Researcher: How can a nanobody grip a site that mixes exposed strand backbone, acidic side chains and a hydrophobic patch beside a helix? The target is an FMN-binding domain-containing protein from Sphaerochaeta, possibly just one domain of it.

Target: MIILIIAGQITFKRVQRNLEGLKDLSVVTPPLSSIKDGTYEGGFAMFPVKVKVAATIKEGTISDLQLLEHRSGQGQPAEAILASVLTEQKLDVDTISGATYSSIVILKAIEDAMKKAQ

Starting nanobody: QVQLQESGGGLEQAGDSLRLSCAASGLSVSFLTIGWFRQAPGKEREFVAYIRVYDGSTYYTNSVKGRFTISRDNAKNTVYLQMNSLKPEDTAVYYCARLVVYYDDPDNYSADYWGQGTQVTVSS

Modeller: Every structure and effect here comes from comparing predicted interfaces, and none is measured. Numbering runs sequentially along each chain, without an antibody scheme. Each mutant is built on the incumbent, the best nanobody so far, and residues are the nanobody's unless assigned to the target.

Researcher: In CDR2, Arg52 forms a salt bridge with target Asp64. What does Arg52His do?

Modeller: Computed binding goes down sharply, and no reliable pose emerges. Histidine, shorter and mostly neutral, probably cannot replace that charge pairing.

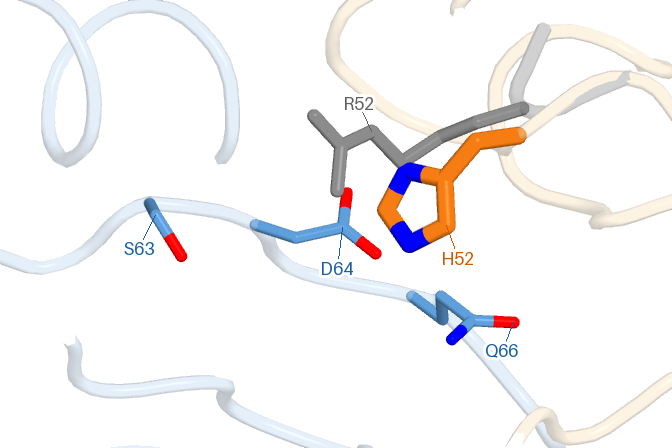
Arg52His overlaid on the incumbent's pose near target Ser63, Asp64 and Gln66, with the old side chain gray, the new orange and target residues blue. Only one of the repeated predictions is pictured each time, with dashes for its possible hydrogen bonds; the text counts only contacts that most of the models share.

Researcher: And Thr33Val, in CDR1, where threonine grazes target Gln66?

Modeller: Predicted binding is improved, making this the incumbent. Val33 packs against target Gln66, which also gains a hydrogen bond from the Val101 backbone. Swapping hydroxyl for methyl may help both loops settle there.

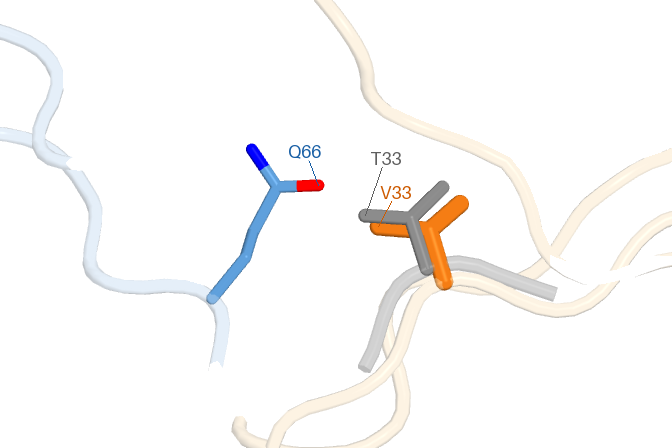
Thr33Val beside target Gln66.

Researcher: What about Phe31Leu+Asp105Ser? Phe31 pairs its backbone with target Leu67 and rests on target Leu82 and Ala83 in the helix. Asp105, in CDR3, has no steady partner.

Modeller: The pair is predicted to be very damaging, and the nanobody cannot be placed confidently. Leucine may underfill the helix patch, though neither edit is isolated.

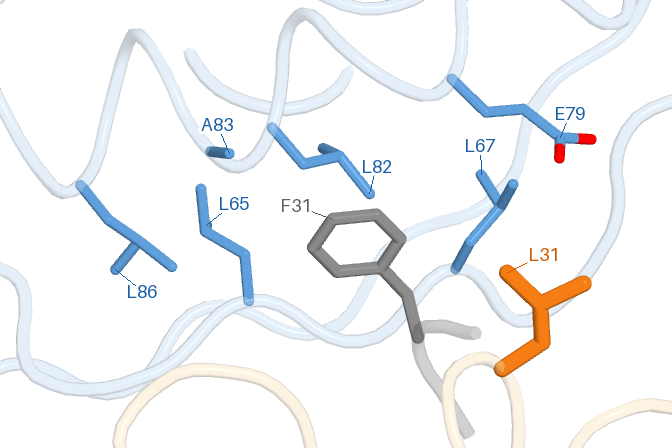
Phe31Leu near target Leu67, Leu82 and Ala83.

Researcher: Take Tyr103Gln+Asp104Asn, in CDR3. Tyr103 lies against target Asp37 and Gly38, its backbone bonding to target Thr39. Asp104 hydrogen-bonds to target Ser63, near the like charge of target Asp64.

Modeller: Predicted binding is essentially unchanged, so the incumbent stays. Both hydrogen bonds and the contact with target Gly38 survive. Apparently the ring is dispensable and the repulsion mild, unless the effects cancel.

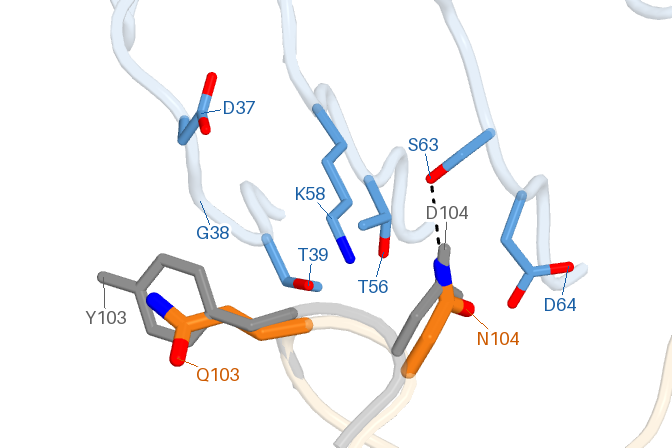
Tyr103Gln+Asp104Asn near target Gly38, Thr39, Ser63 and Asp64.

Researcher: Val101 bonds to target Gln66 through its backbone. How does Val101Ile fare?

Modeller: Computed binding goes down. The bond remains, so the contacts leave the loss unexplained.

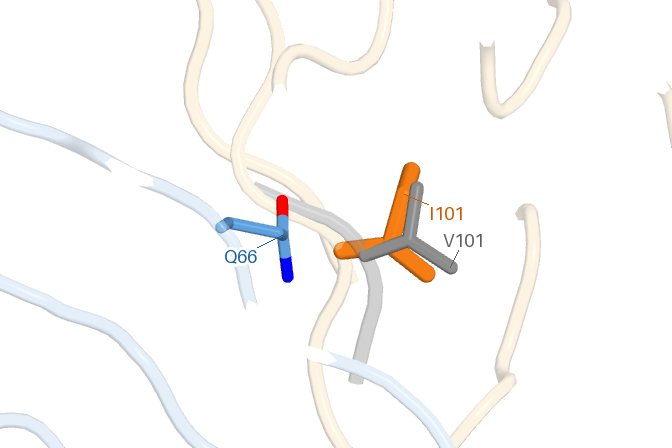
Val101Ile beside target Gln66.

Researcher: What of Val100Lys+Asp104Asn? Val100 sits against target Leu68, and Asp104 bonds to target Ser63.

Modeller: Predicted binding is greatly reduced. Lys100 still meets target Leu68 and adds a salt bridge to target Glu41, while Gln1 reaches target Glu69, but Asn104 loses steady contact. Partly burying lysine's charge may cost more than the bridge repays, although both edits could contribute.

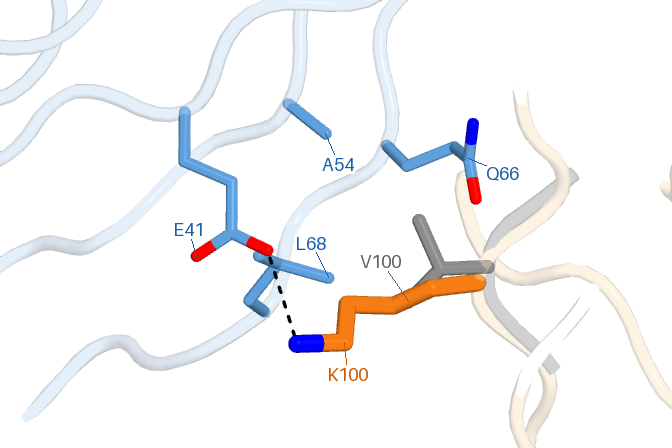
Val100Lys near target Glu41 and Leu68.

Researcher: Tyr54 covers target Ala83 and Leu86, and Tyr102 leans on target Thr39. What happens with Tyr54Lys+Tyr102His?

Modeller: Computed binding goes down steeply, leaving no dependable pose. Lysine seems poorly suited to that hydrophobic helix face, but its effect cannot be separated from histidine's.

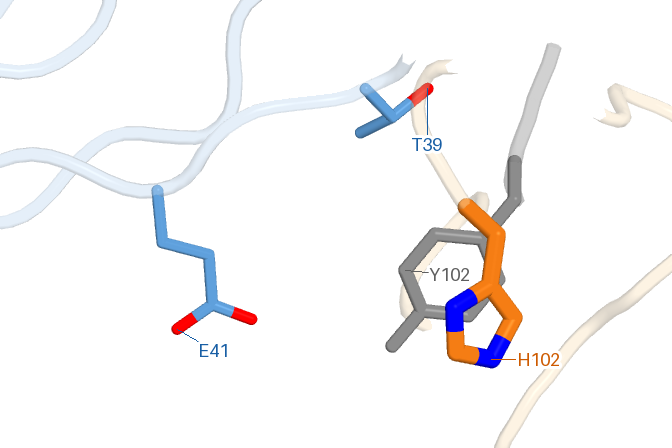
Tyr102His overlaid on the incumbent's pose near target Thr39 and Glu41.

Researcher: And Phe31Leu+Val101Ile, changing the ring on the target helix and the residue bonded to target Gln66?

Modeller: This is predicted to be severely damaging, with the pose unresolved. The loss exceeds that from Val101Ile alone, suggesting that leucine cannot match phenylalanine's broad packing surface.

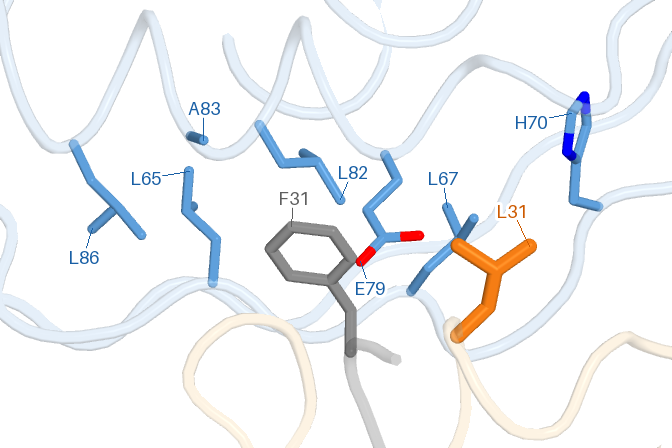
Phe31Leu near target Leu67, Leu82, Ala83 and Leu86.

Researcher: Leu27, in CDR1, nestles against target Leu67 and His70. What does Leu27Thr give?

Modeller: Predicted binding is heavily reduced, and placement becomes uncertain. Smaller and more polar, threonine probably gives up needed hydrophobic packing.

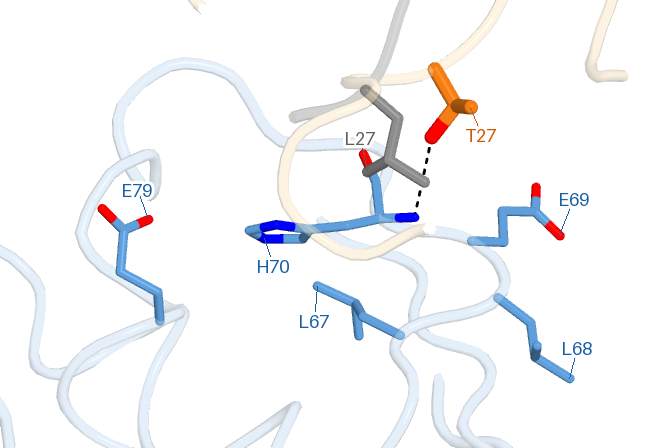
Leu27Thr near target Leu67 and His70.

Researcher: Consider Leu32Ile+Tyr103Lys. Leu32 only brushes target Leu67, while Tyr103 contacts target Asp37, Gly38 and Thr39.

Modeller: Computed binding goes down a long way. Ile32 remains marginal, Lys103 hardly reaches target Thr39, and Phe31 trades target Ala83 for target Glu79. Losing the backbone bond at 103 may matter, as may the shift in CDR1.

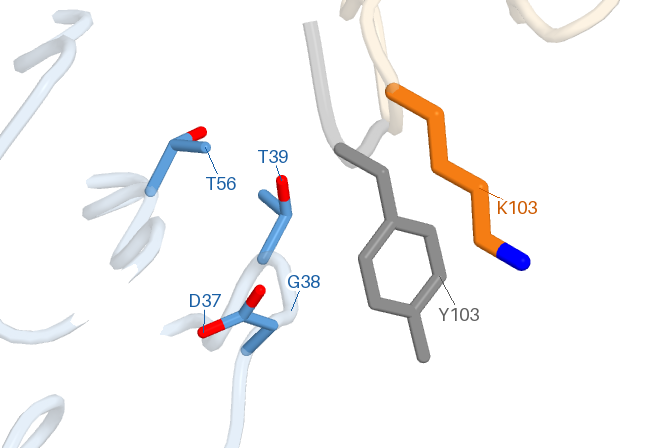
Tyr103Lys near target Asp37, Gly38 and Thr39.

Researcher: Val33 packs against target Gln66, which Leu99 skims. How about Val33Thr+Leu99Val?

Modeller: Predicted binding is reduced. Thr33 makes a backbone hydrogen bond to target Gln66 and Val99 still skims it, but Val101 loses its bond there. That fits the idea that Val33 helps position CDR3, without clearing Leu99Val.

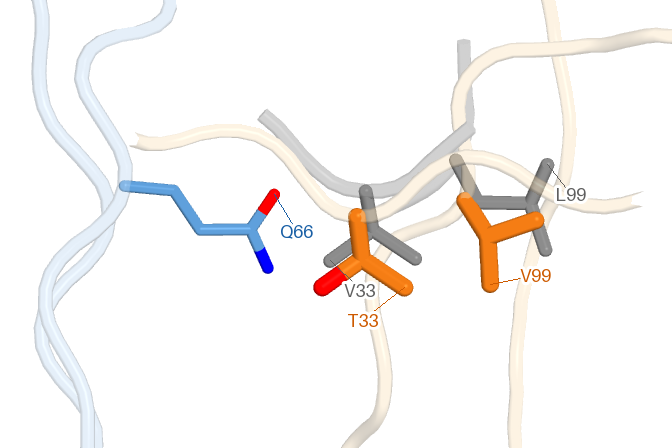
Val33Thr+Leu99Val beside target Gln66.

Researcher: What about Gly26Thr+Leu32Ser? Gly26 has no lasting contact, and Leu32 brushes target Leu67.

Modeller: Computed binding goes up, and this mutant becomes the incumbent. Neither new residue adds contact, but Arg98 gains a hydrogen bond to the backbone of target Leu67, while Val33 stops packing against target Gln66. The benefit looks indirect, perhaps through loop shape, and could come from either edit.

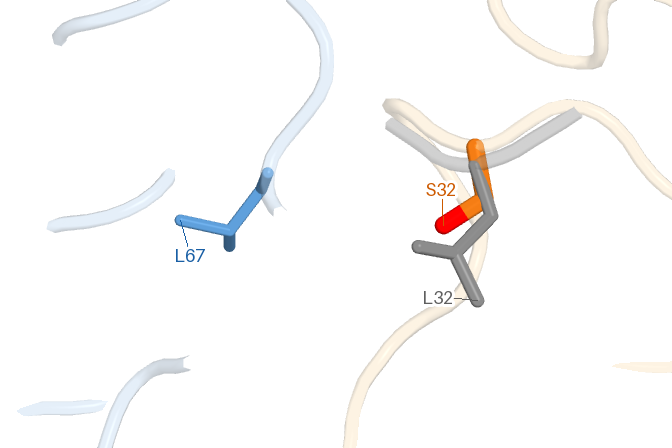
Leu32Ser beside target Leu67.

Researcher: And Leu99Val+Val100Ile, where Leu99 skims target Gln66 and Val100 meets target Leu68?

Modeller: The combination is predicted to be highly damaging. Those contacts persist, yet target Leu67 loses both the Leu27 packing and the Arg98 bond. The edits may disturb how neighbouring residues sit.

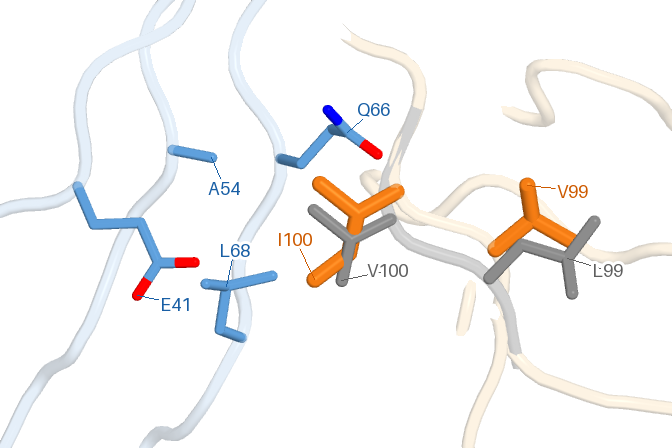
Leu99Val+Val100Ile near target Gln66 and Leu68.

Researcher: How does Val100Ile+Tyr103Asp fare? Val100 meets target Leu68, and Tyr103 lies along target Asp37 and Gly38, hydrogen-bonding to target Asp37 and Thr39.

Modeller: It is predicted to be advantageous and takes over as incumbent. Ile100 stays on target Leu68. Asp103 gives up the contacts with target Asp37 and Gly38, but keeps its backbone bond to target Thr39 and adds a bond to that residue's backbone. This may secure the loop, though neither edit is isolated.

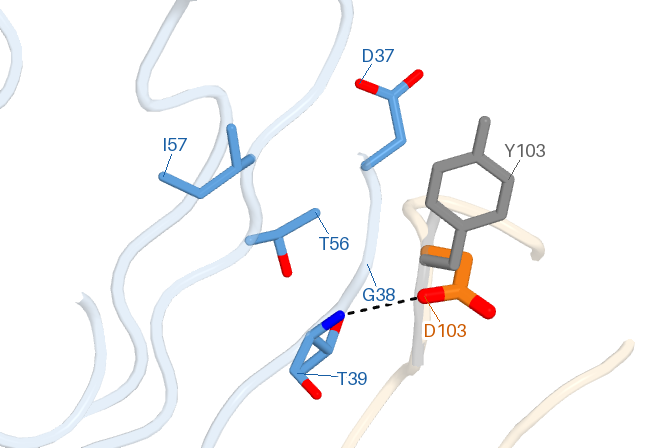
Tyr103Asp near target Asp37, Gly38 and Thr39.

Researcher: What does Leu99Val+Val101Ile do? Both residues meet target Gln66, Leu99 lightly and Val101 through its backbone.

Modeller: Computed binding goes down. Both contacts remain and Ser30 gains a hydrogen bond to target Glu79. However, Gln1 loses the incumbent's bond to target His70, Leu27 leaves target Leu67, and Arg52 stops packing against target Asp64. Such scattered changes suggest that the whole nanobody shifts.

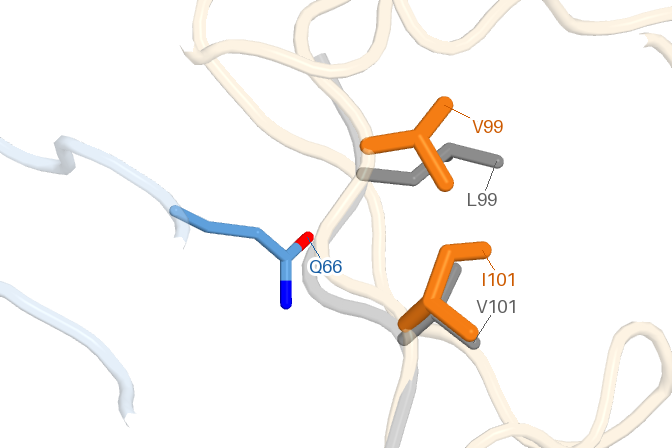
Leu99Val+Val101Ile beside target Gln66.

Researcher: Leu27 rests on target Leu67 and His70, and Tyr54 on target Ala83 and Leu86. What of Leu27Tyr+Tyr54Leu?

Modeller: Predicted binding is sharply reduced. Tyr27 finds no steady contact, Leu54 just grazes target Leu86, and Gln1 loses its bond to target His70. Tyrosine may be too bulky at one site, or leucine too short at the other.

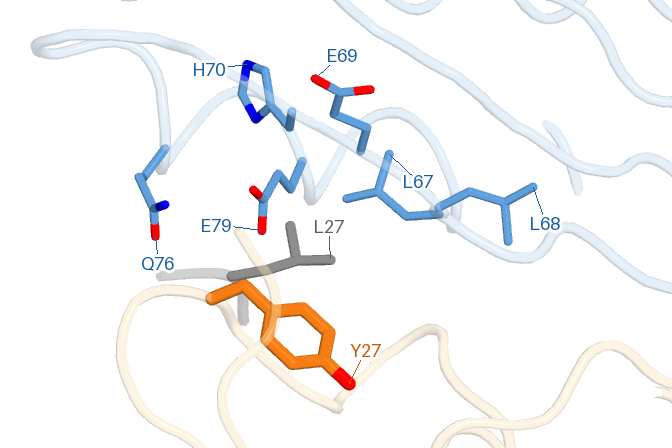
Leu27Tyr near target Leu67, His70 and Glu79.

Researcher: And Tyr54Asn+Tyr102Pro, replacing the rings on the target helix and target Thr39?

Modeller: Computed binding goes down drastically, with no trustworthy pose. Lost aromatic packing is a plausible cause, and proline could also distort the CDR3 backbone.

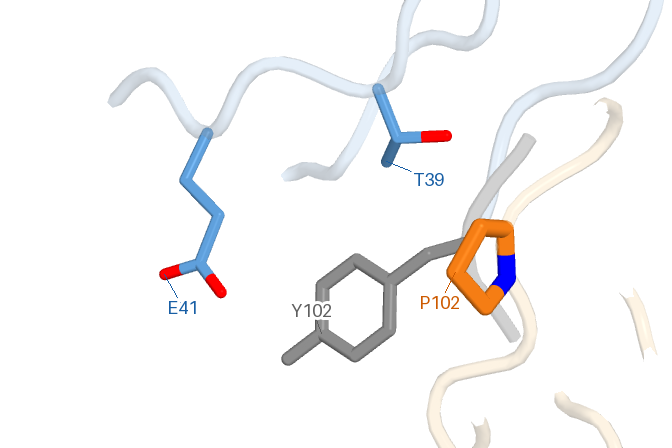
Tyr102Pro overlaid on the incumbent's pose near target Thr39 and Glu41.

Researcher: Which design is best overall?

Modeller: The one carrying Gly26Thr+Leu32Ser+Thr33Val+Val100Ile+Tyr103Asp. Its predicted binding is greatly improved over the start, and its interface is modelled with confidence.

Final nanobody: QVQLQESGGGLEQAGDSLRLSCAASTLSVSFSVIGWFRQAPGKEREFVAYIRVYDGSTYYTNSVKGRFTISRDNAKNTVYLQMNSLKPEDTAVYYCARLIVYDDDPDNYSADYWGQGTQVTVSS

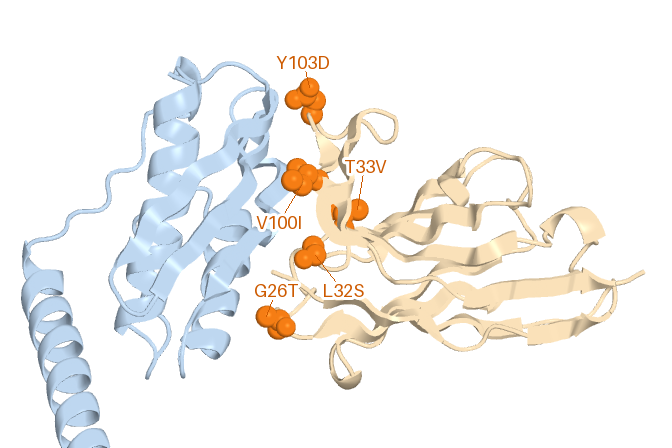
The final complex, with the target pale blue, the nanobody pale orange and side chains that differ from the start as orange spheres.

Researcher: So what does this target want from a binder?

Modeller: The predictions favor Leu27 against target Leu67 and His70, aromatic Phe31 on the helix, and the long, positive Arg52 at target Asp64. They also favor keeping Tyr54 on the helix and Tyr102 on target Thr39, although that evidence comes only from paired edits.

Along the strands, the preferred design places an aliphatic residue at 100 on target Leu68 and makes hydrogen bonds involving backbone: Phe31 and Arg98 to target Leu67, Val101 to target Gln66, and Asp103 to target Thr39. Val33 helps, as does Thr26 together with Ser32, probably by shaping the loops.

The predictions argue against shrinking the anchors at 27, 31 and 52, or enlarging Val101 to isoleucine. With less certainty, they disfavor valine at 99 and lysine at 54, 100 or 103, even though the site offers acidic partners.